# Mutating a minibinder against a BON domain-containing protein

The surface covered by the binder was mostly helical, mixing charged and polar side chains with exposed hydrophobic ones, and it extended onto a neighbouring loop. It belonged to a BON domain-containing protein from Burkholderiales, and the sequence used may represent just one domain.

Target sequence: MKHAAPVLALLCAVAAPHAASAQDAAAPLKQNWFDDPFFRVSAGLPGCPEPEGPFYTAEERRIQIHSRLERGTSCWLAGKCSDSNAYRYDKPLAPKVRAALEAVPGLRRGSVWVMVQRRWVYLQGCVPSPALARQLERAARALPDVEAVVPDLMVGARGKPPYPVAGR

Starting minibinder, 64 residues: MKLDLSKFSNPELQALYNAVRAGNRDGIAEMMLELFDDVTREEVEEILDKVSSPEALEEFLRSQ

This is the structural model for those sequences.
Amino acid sequence: MKHAAPVLALLCAVAAPHAASAQDAAAPLKQNWFDDPFFRVSAGLPGCPEPEGPFYTAEERRIQIHSRLERGTSCWLAGKCSDSNAYRYDKPLAPKVRAALEAVPGLRRGSVWVMVQRRWVYLQGCVPSPALARQLERAARALPDVEAVVPDLMVGARGKPPYPVAGR
Amino acid sequence: MKLDLSKFSNPELQALYNAVRAGNRDGIAEMMLELFDDVTREEVEEILDKVSSPEALEEFLRSQ
Repeated sequence: MKHAAPVLALLCAVAAPHAASAQDAAAPLKQNWFDDPFFRVSAGLPGCPEPEGPFYTAEERRIQIHSRLERGTSCWLAGKCSDSNAYRYDKPLAPKVRAALEAVPGLRRGSVWVMVQRRWVYLQGCVPSPALARQLERAARALPDVEAVVPDLMVGARGKPPYPVAGR
Repeated sequence: MKLDLSKFSNPELQALYNAVRAGNRDGIAEMMLELFDDVTREEVEEILDKVSSPEALEEFLRSQ
């Protein structure tokens, strides 16, 4: 009996089509498979790292589809939504979020992106002060269809951002 | 079209059944198109026109 079960070791150790062809050739591409709103509202702080946003590999897409089915349906199941898919609110909500943030004095001094998913608003980027971060969060929270705001903003454009950064 | 129940985990099936109860057709279609390479959106819509309950969906999937 051989110690190396060559067939099993061959599947695990050889440059099999699964490992050599996909991972070694190039990094998996990421796409916005669900067309979730993701947009920049200001660019006033140079060097602010761009958020990754709602971009996923094909493998991550499968995990996201399951999560989206649960999260998208839960609003209706809880009696909080008339639409059975909470993600359907996001496209009409996005321009309202943009308008609300654009009305905040000082927005242009930050570098701020917005992501909207199932009535949650993610504020990501950099601001010159904590006061601007609070004003932006307050403005987004005031919208009727926003269920939650996640303020992932850092002060200044240096340091480790509190959000996933777009890869190279 | 070859639909196969073994492609679903138990949590995925529960989420699918809840979505059928809610009428979340977009969510169901996104999952079906991801799990089955040889199905179109139009085919999923035809299935959903015939399936209005988790029990009906389960019966349909078994008959495949």

All structures and binding outcomes here were predicted computationally, and none was measured experimentally. Each candidate was made from, and compared with, the working design, meaning the best one up to that point.

## S6E

S6E left predicted binding about the same and was not kept. Binder Ser6 lay in a loop without consistent target contact, and the mutant's placement was uncertain.

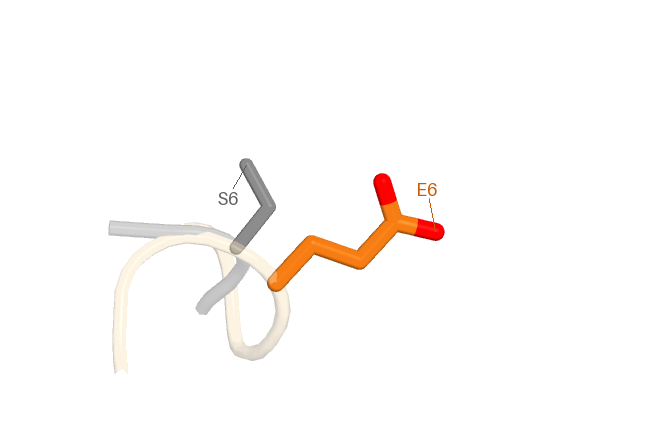
S6E, with the old side chain gray and the new orange; target residues, blue elsewhere, are too distant to appear. In every panel, a dashed line is a polar contact in that particular model; the text goes by what most predictions agree on, which may be fewer bonds.

## A15S

A15S also made little predicted difference and was set aside. On binder helix 1, serine preserved alanine's contact with target Leu69 and added a hydrogen bond to His66. That bond may only have repaid the cost of removing water from the hydroxyl.

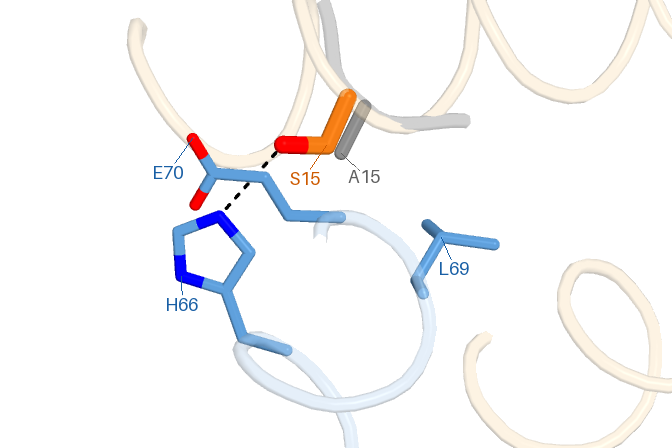
A15S beside target His66, Leu69 and Glu70.

## A15N+M31I+E34M

A15N+M31I+E34M was expected to be a weaker binder. Binder Ala15 had touched target Leu69, while on helix 2 Met31 had covered target Ile65, His66 and Leu69, and Glu34 had rested against Arg62 and Ile65. The candidate had no reliable placement. Branched isoleucine may have fitted less well than flexible methionine, but the effects were inseparable.

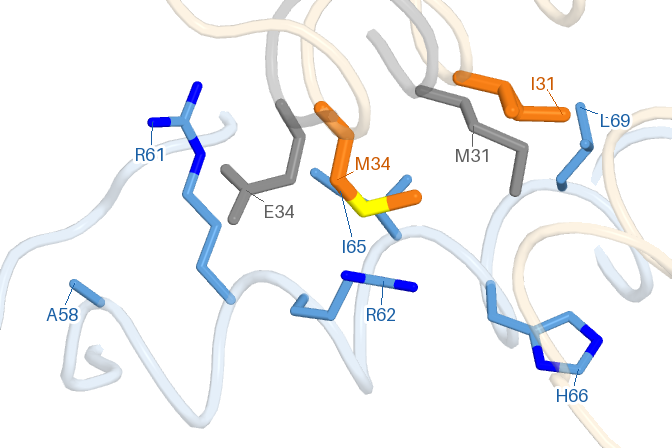
E34M and M31I near target Arg62, Ile65, His66 and Leu69.

## A22G+N24S+E34Y

Predicted binding weakened with A22G+N24S+E34Y, and the binding mode became unclear. The binder's loop residue Asn24 had hydrogen-bonded to target Thr73 and Ser84, which a shorter serine might not bridge. Losing Ala22's methyl against target Trp76, or adding tyrosine's bulk beside target Arg62, could also have contributed.

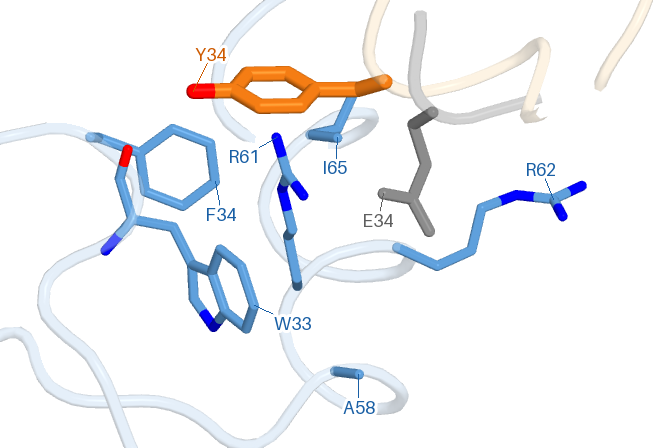
E34Y near target Arg61, Arg62 and Ile65.

## E12K

E12K alone gave a weaker predicted binder. Glu12, on binder helix 1, had formed a salt bridge with target Arg62 and leaned on His66. No dependable complex emerged, but the charge reversal presumably replaced attraction with repulsion.

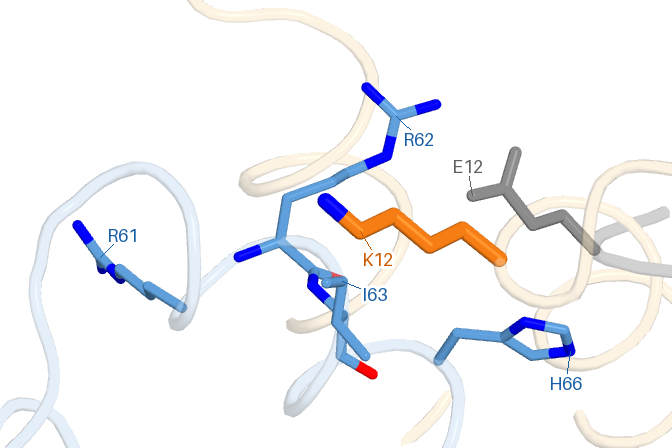
E12K near target Arg62 and His66.

## A22S

A22S was expected to bind more weakly. At the end of binder helix 1, Ala22 had touched target Trp76 and made a backbone hydrogen bond to Ser84. Serine's contacts were uncertain, though a hydroxyl may suit that aromatic surface less than a plain methyl.

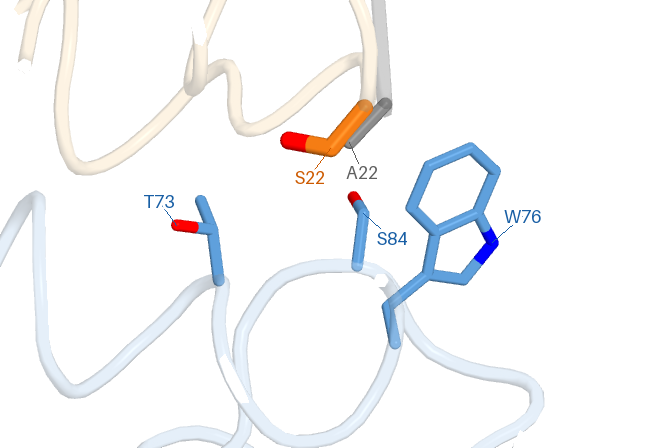
A22S beside target Thr73, Trp76 and Ser84.

## I28Q+E34K+L35I

I28Q+E34K+L35I came out as a weaker predicted binder, with no settled orientation. On binder helix 2, Ile28 had only grazed target Leu69, and Leu35 had grazed Arg62. Lysine replacing Glu34 might have repelled that same arginine, while glutamine might have disturbed the binder's own packing.

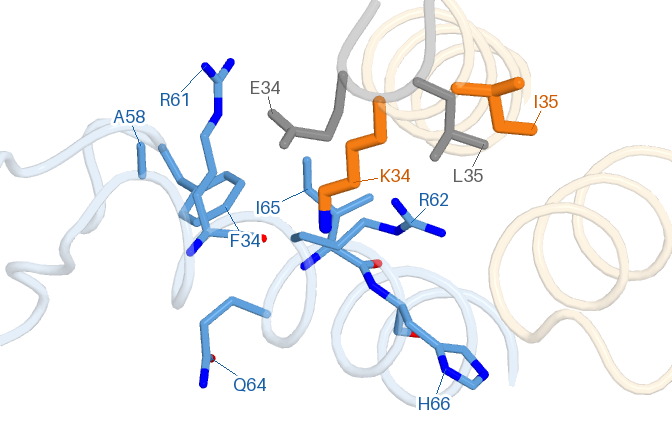
E34K and L35I near target Arg61, Arg62 and Ile65.

## E12K+N24H+M31F

The prediction for E12K+N24H+M31F was weaker binding. It repeated the unfavorable charge reversal and put rings where binder Asn24 had bonded to target Thr73 and where Met31 had lain along the target helix. Without a trustworthy complex, any added harm from crowding remained conjecture.

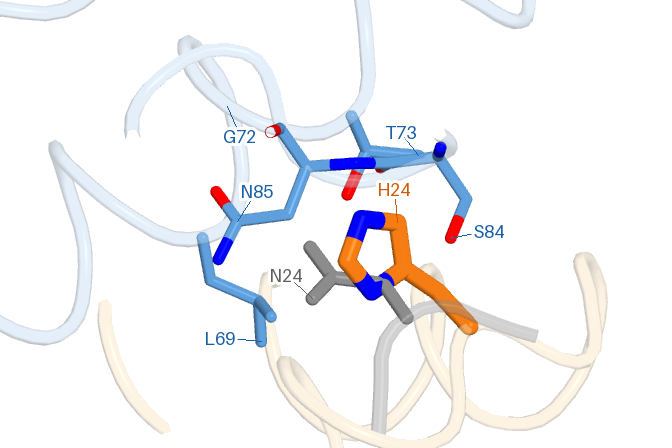
N24H near target Thr73, Ser84 and Asn85.

## K7Q+D26E+E30L

K7Q+D26E+E30L was likewise expected to be a weaker binder. Binder Asp26 had paired with target Arg88, whereas Lys7 had only brushed target Arg62, and Glu30 target Phe34, Ile65 and Arg68. The new contacts were unresolved, but lengthening one acid and removing another may have spoiled the match to these arginines.

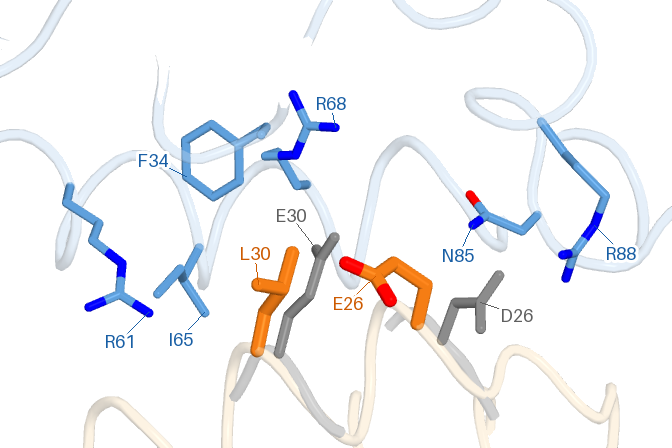
E30L and D26E near target Phe34, Ile65, Arg68 and Arg88.

## E12Q+A15F+R21M

With E12Q+A15F+R21M, modelled binding was weaker and the placement doubtful. Glutamine removed the charge facing target Arg62, and phenylalanine demanded more room than alanine beside target Leu69. Either seemed a likelier cause than replacing binder Arg21, which had scarcely reached target Trp76.

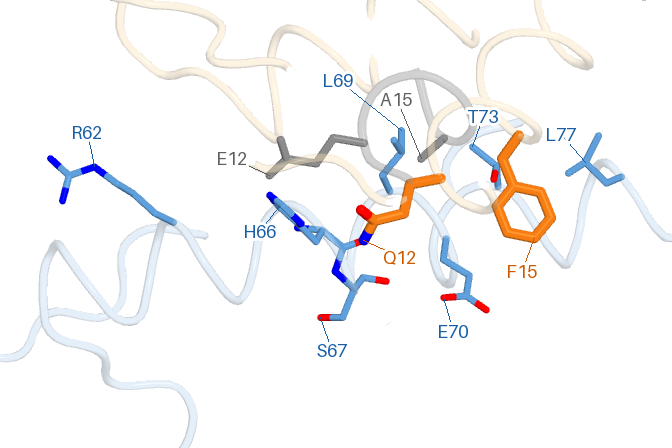
A15F and E12Q near target Arg62, His66 and Leu69.

## L35I

L35I was expected to be a stronger binder and became the working design. Where leucine on helix 2 had skimmed target Arg62, isoleucine settled against it, perhaps because its earlier branch point better fitted the arginine's aliphatic stem. Binder Pro11 gained a backbone hydrogen bond to target His66, while Ala22 lost its own to target Ser84. In hindsight, I28Q or E34K had probably masked this benefit.

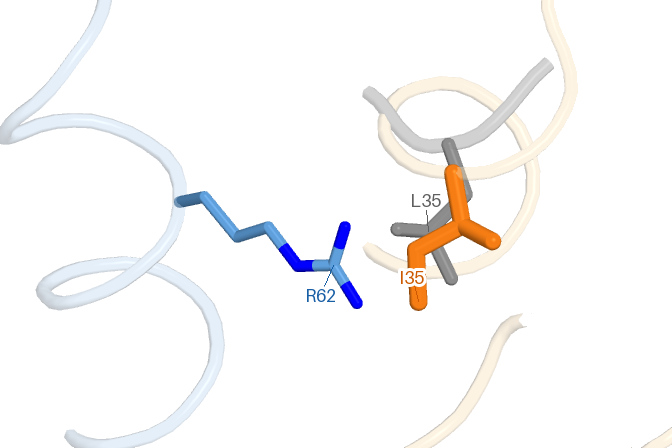
L35I beside target Arg62.

## E30R

E30R made a far weaker predicted binder. In the working design, Glu30 on helix 2 lay against target Phe34 and Ile65. The mutant could not be placed reliably, plausibly because it brought positive charge toward an arginine-rich surface.

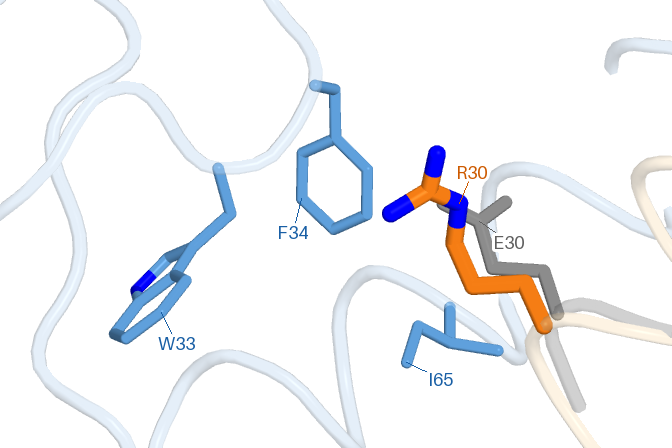
E30R near target Trp33, Phe34 and Ile65.

## E12Q+L16K+E30M

Expected binding fell sharply with E12Q+L16K+E30M, leaving no clear arrangement. The binder lost two acids, including the partner of target Arg62, and gained a charge where Leu16 on helix 1 had met target Leu69. Both electrostatics and hydrophobic packing may have suffered.

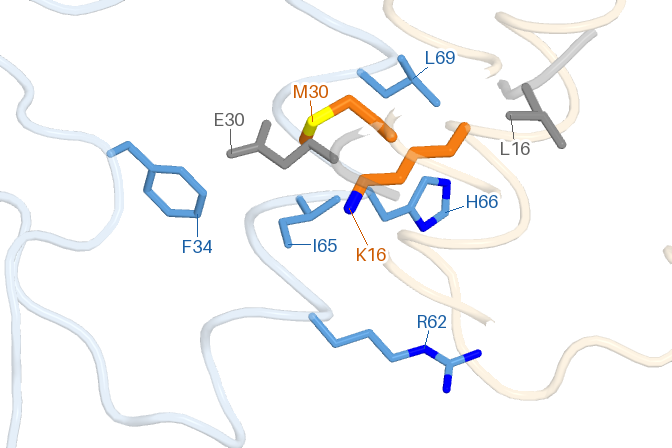
E30M and L16K near target Phe34, Ile65 and Leu69.

## N18F+I47F+E58Q

N18F+I47F+E58Q was expected to be a far stronger binder, and all three mutations joined L35I in the working design. On binder helix 1, Asn18 had contacted only target Leu77, whereas Phe18 spread across Glu70, Thr73 and Leu77. Binder Asn24 gained packing against target Thr73 and Trp76, and Ala15 shifted from target Leu69 to His66. Backbone hydrogen bonds from binder Lys7 and Pro11 to the target disappeared.

The ring's broad nonpolar face was the likeliest explanation, since positions 47 and 58, on binder helices 3 and 4, had no lasting target contact before or after. No candidate isolated N18F, however, and the others could have acted through the fold.

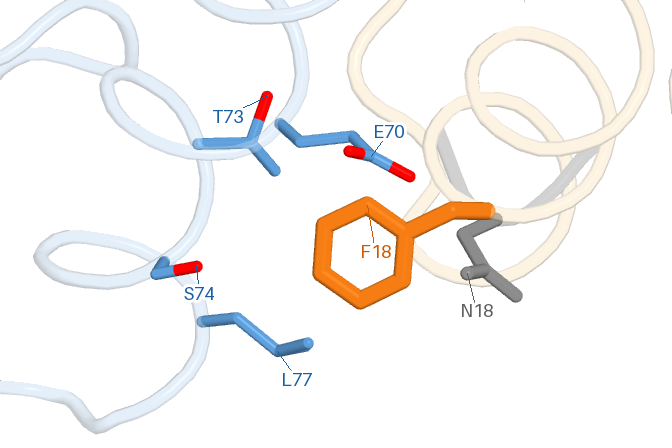
N18F beside target Glu70, Thr73, Ser74 and Leu77.

## N24K

N24K was predicted to bind far more weakly. Binder Asn24 had hydrogen-bonded to target Thr73 and to both the side chain and backbone of Ser84. Lysine instead lay against target Trp76 and Leu77, with the binder repositioned. The short amide, able to both donate and accept hydrogen bonds, had apparently anchored this loop.

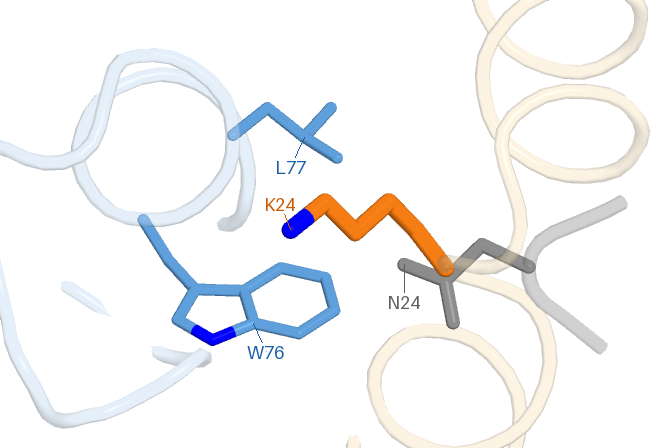
N24K beside target Trp76 and Leu77.

## F8Y+A22N+N24T

For F8Y+A22N+N24T, the expectation was a much weaker binder, of uncertain orientation. Threonine probably could not reproduce binder Asn24's hydrogen bonds, and asparagine put a polar group where Ala22 had touched target Leu77. The binder's loop residue Phe8 had made only glancing contact with target Arg62.

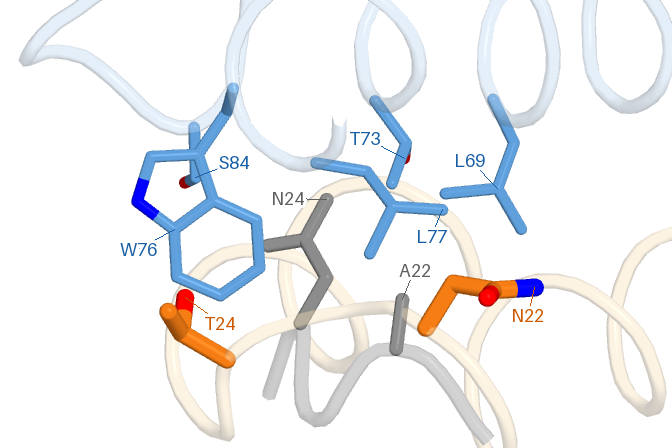
N24T and A22N near target Thr73, Trp76, Leu77 and Ser84.

## F18K+A19F+D26K

F18K+A19F+D26K greatly weakened predicted binding and gave no convincing complex. It removed the binder's ring from target Leu77, enlarged the alanine facing target Leu69, and reversed the charge paired with target Arg88. Any of these could have been costly.

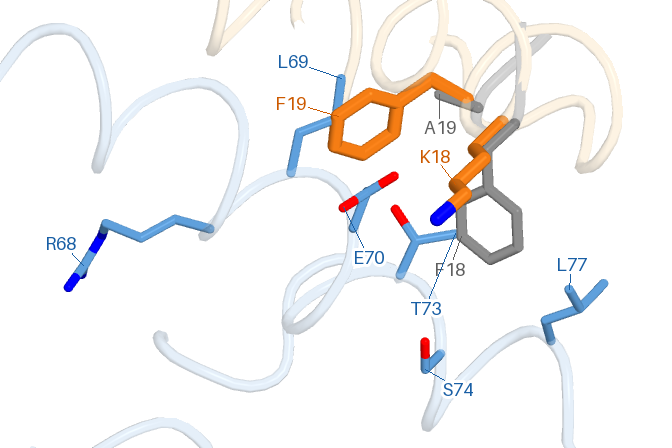
F18K and A19F near target Leu69, Glu70, Thr73 and Leu77.

## N24D+A56G+L57F

N24D+A56G+L57F was also expected to be a far weaker binder, and its contacts were undetermined. Aspartate kept asparagine's shape but brought a charge and no side-chain donor to target Thr73 and Ser84. The other mutations, away from the interface on binder helix 4, might have unsettled the fold.

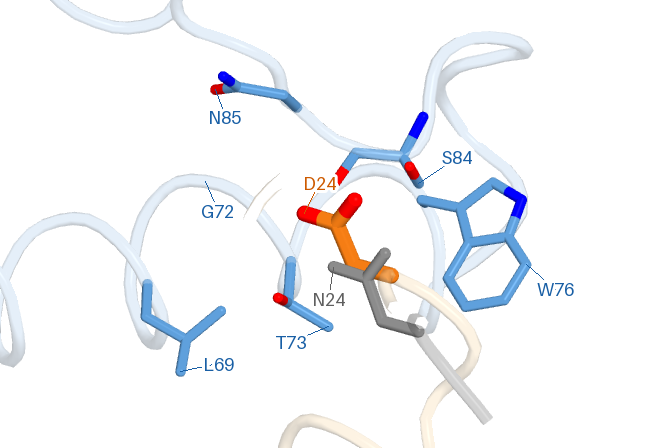
N24D near target Thr73, Trp76 and Ser84.

## S6E+F18Y+D26K

Much weaker binding was predicted for S6E+F18Y+D26K. Binder Glu6 stayed off the target, Tyr18 kept the ring's contacts and added a hydrogen bond to target Ser74, and Lys7 regained a backbone bond to target Arg62. Binder Lys26 found target Asp83 but sat close to Arg88, formerly Asp26's partner. That repulsion may have outweighed the new bonds, although a cost from tyrosine could not be excluded.

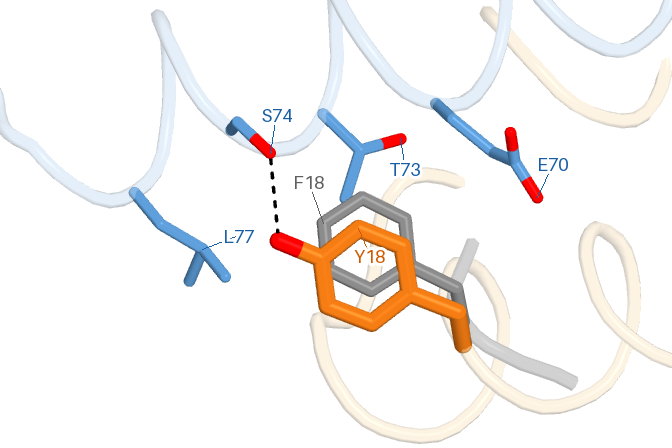
F18Y beside target Glu70, Thr73, Ser74 and Leu77.

## The resulting design and what the target wants

The best design carried N18F+L35I+I47F+E58Q and was expected to be a far stronger binder than the starting one, with a confidently modelled interface.

Final sequence: MKLDLSKFSNPELQALYFAVRAGNRDGIAEMMLEIFDDVTREEVEEFLDKVSSPEALQEFLRSQ

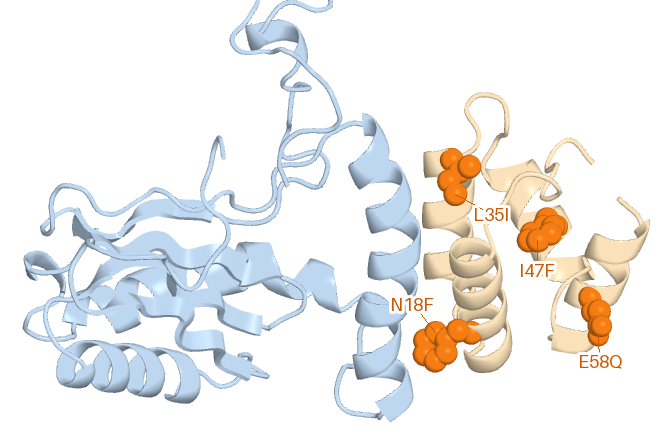
The final complex, with the target pale blue, the binder pale orange and side chains that differ from the start as orange spheres.

The predictions favored nonpolar side chains along the target helix: binder Phe18 over target Glu70, Thr73 and Leu77, binder Met31 across target Ile65, His66 and Leu69, and binder Ile35 against target Arg62 and Ile65. Alanines at binder positions 15, 19 and 22 completed that face, with serine tolerated at 15 but not at 22. In the binder's loop, they favored Asn24 bonded to target Thr73 and Ser84.

Acids met the target's arginines, with binder Glu12 pairing with Arg62, Glu34 with Arg61, and Asp26 and Glu30 with Arg88. Single mutations argued most clearly against positive charge at binder positions 12, 24 and 30. Combined mutations suggested, less firmly, also avoiding it at 26 and 34, and keeping bulky rings out of positions 15 and 19.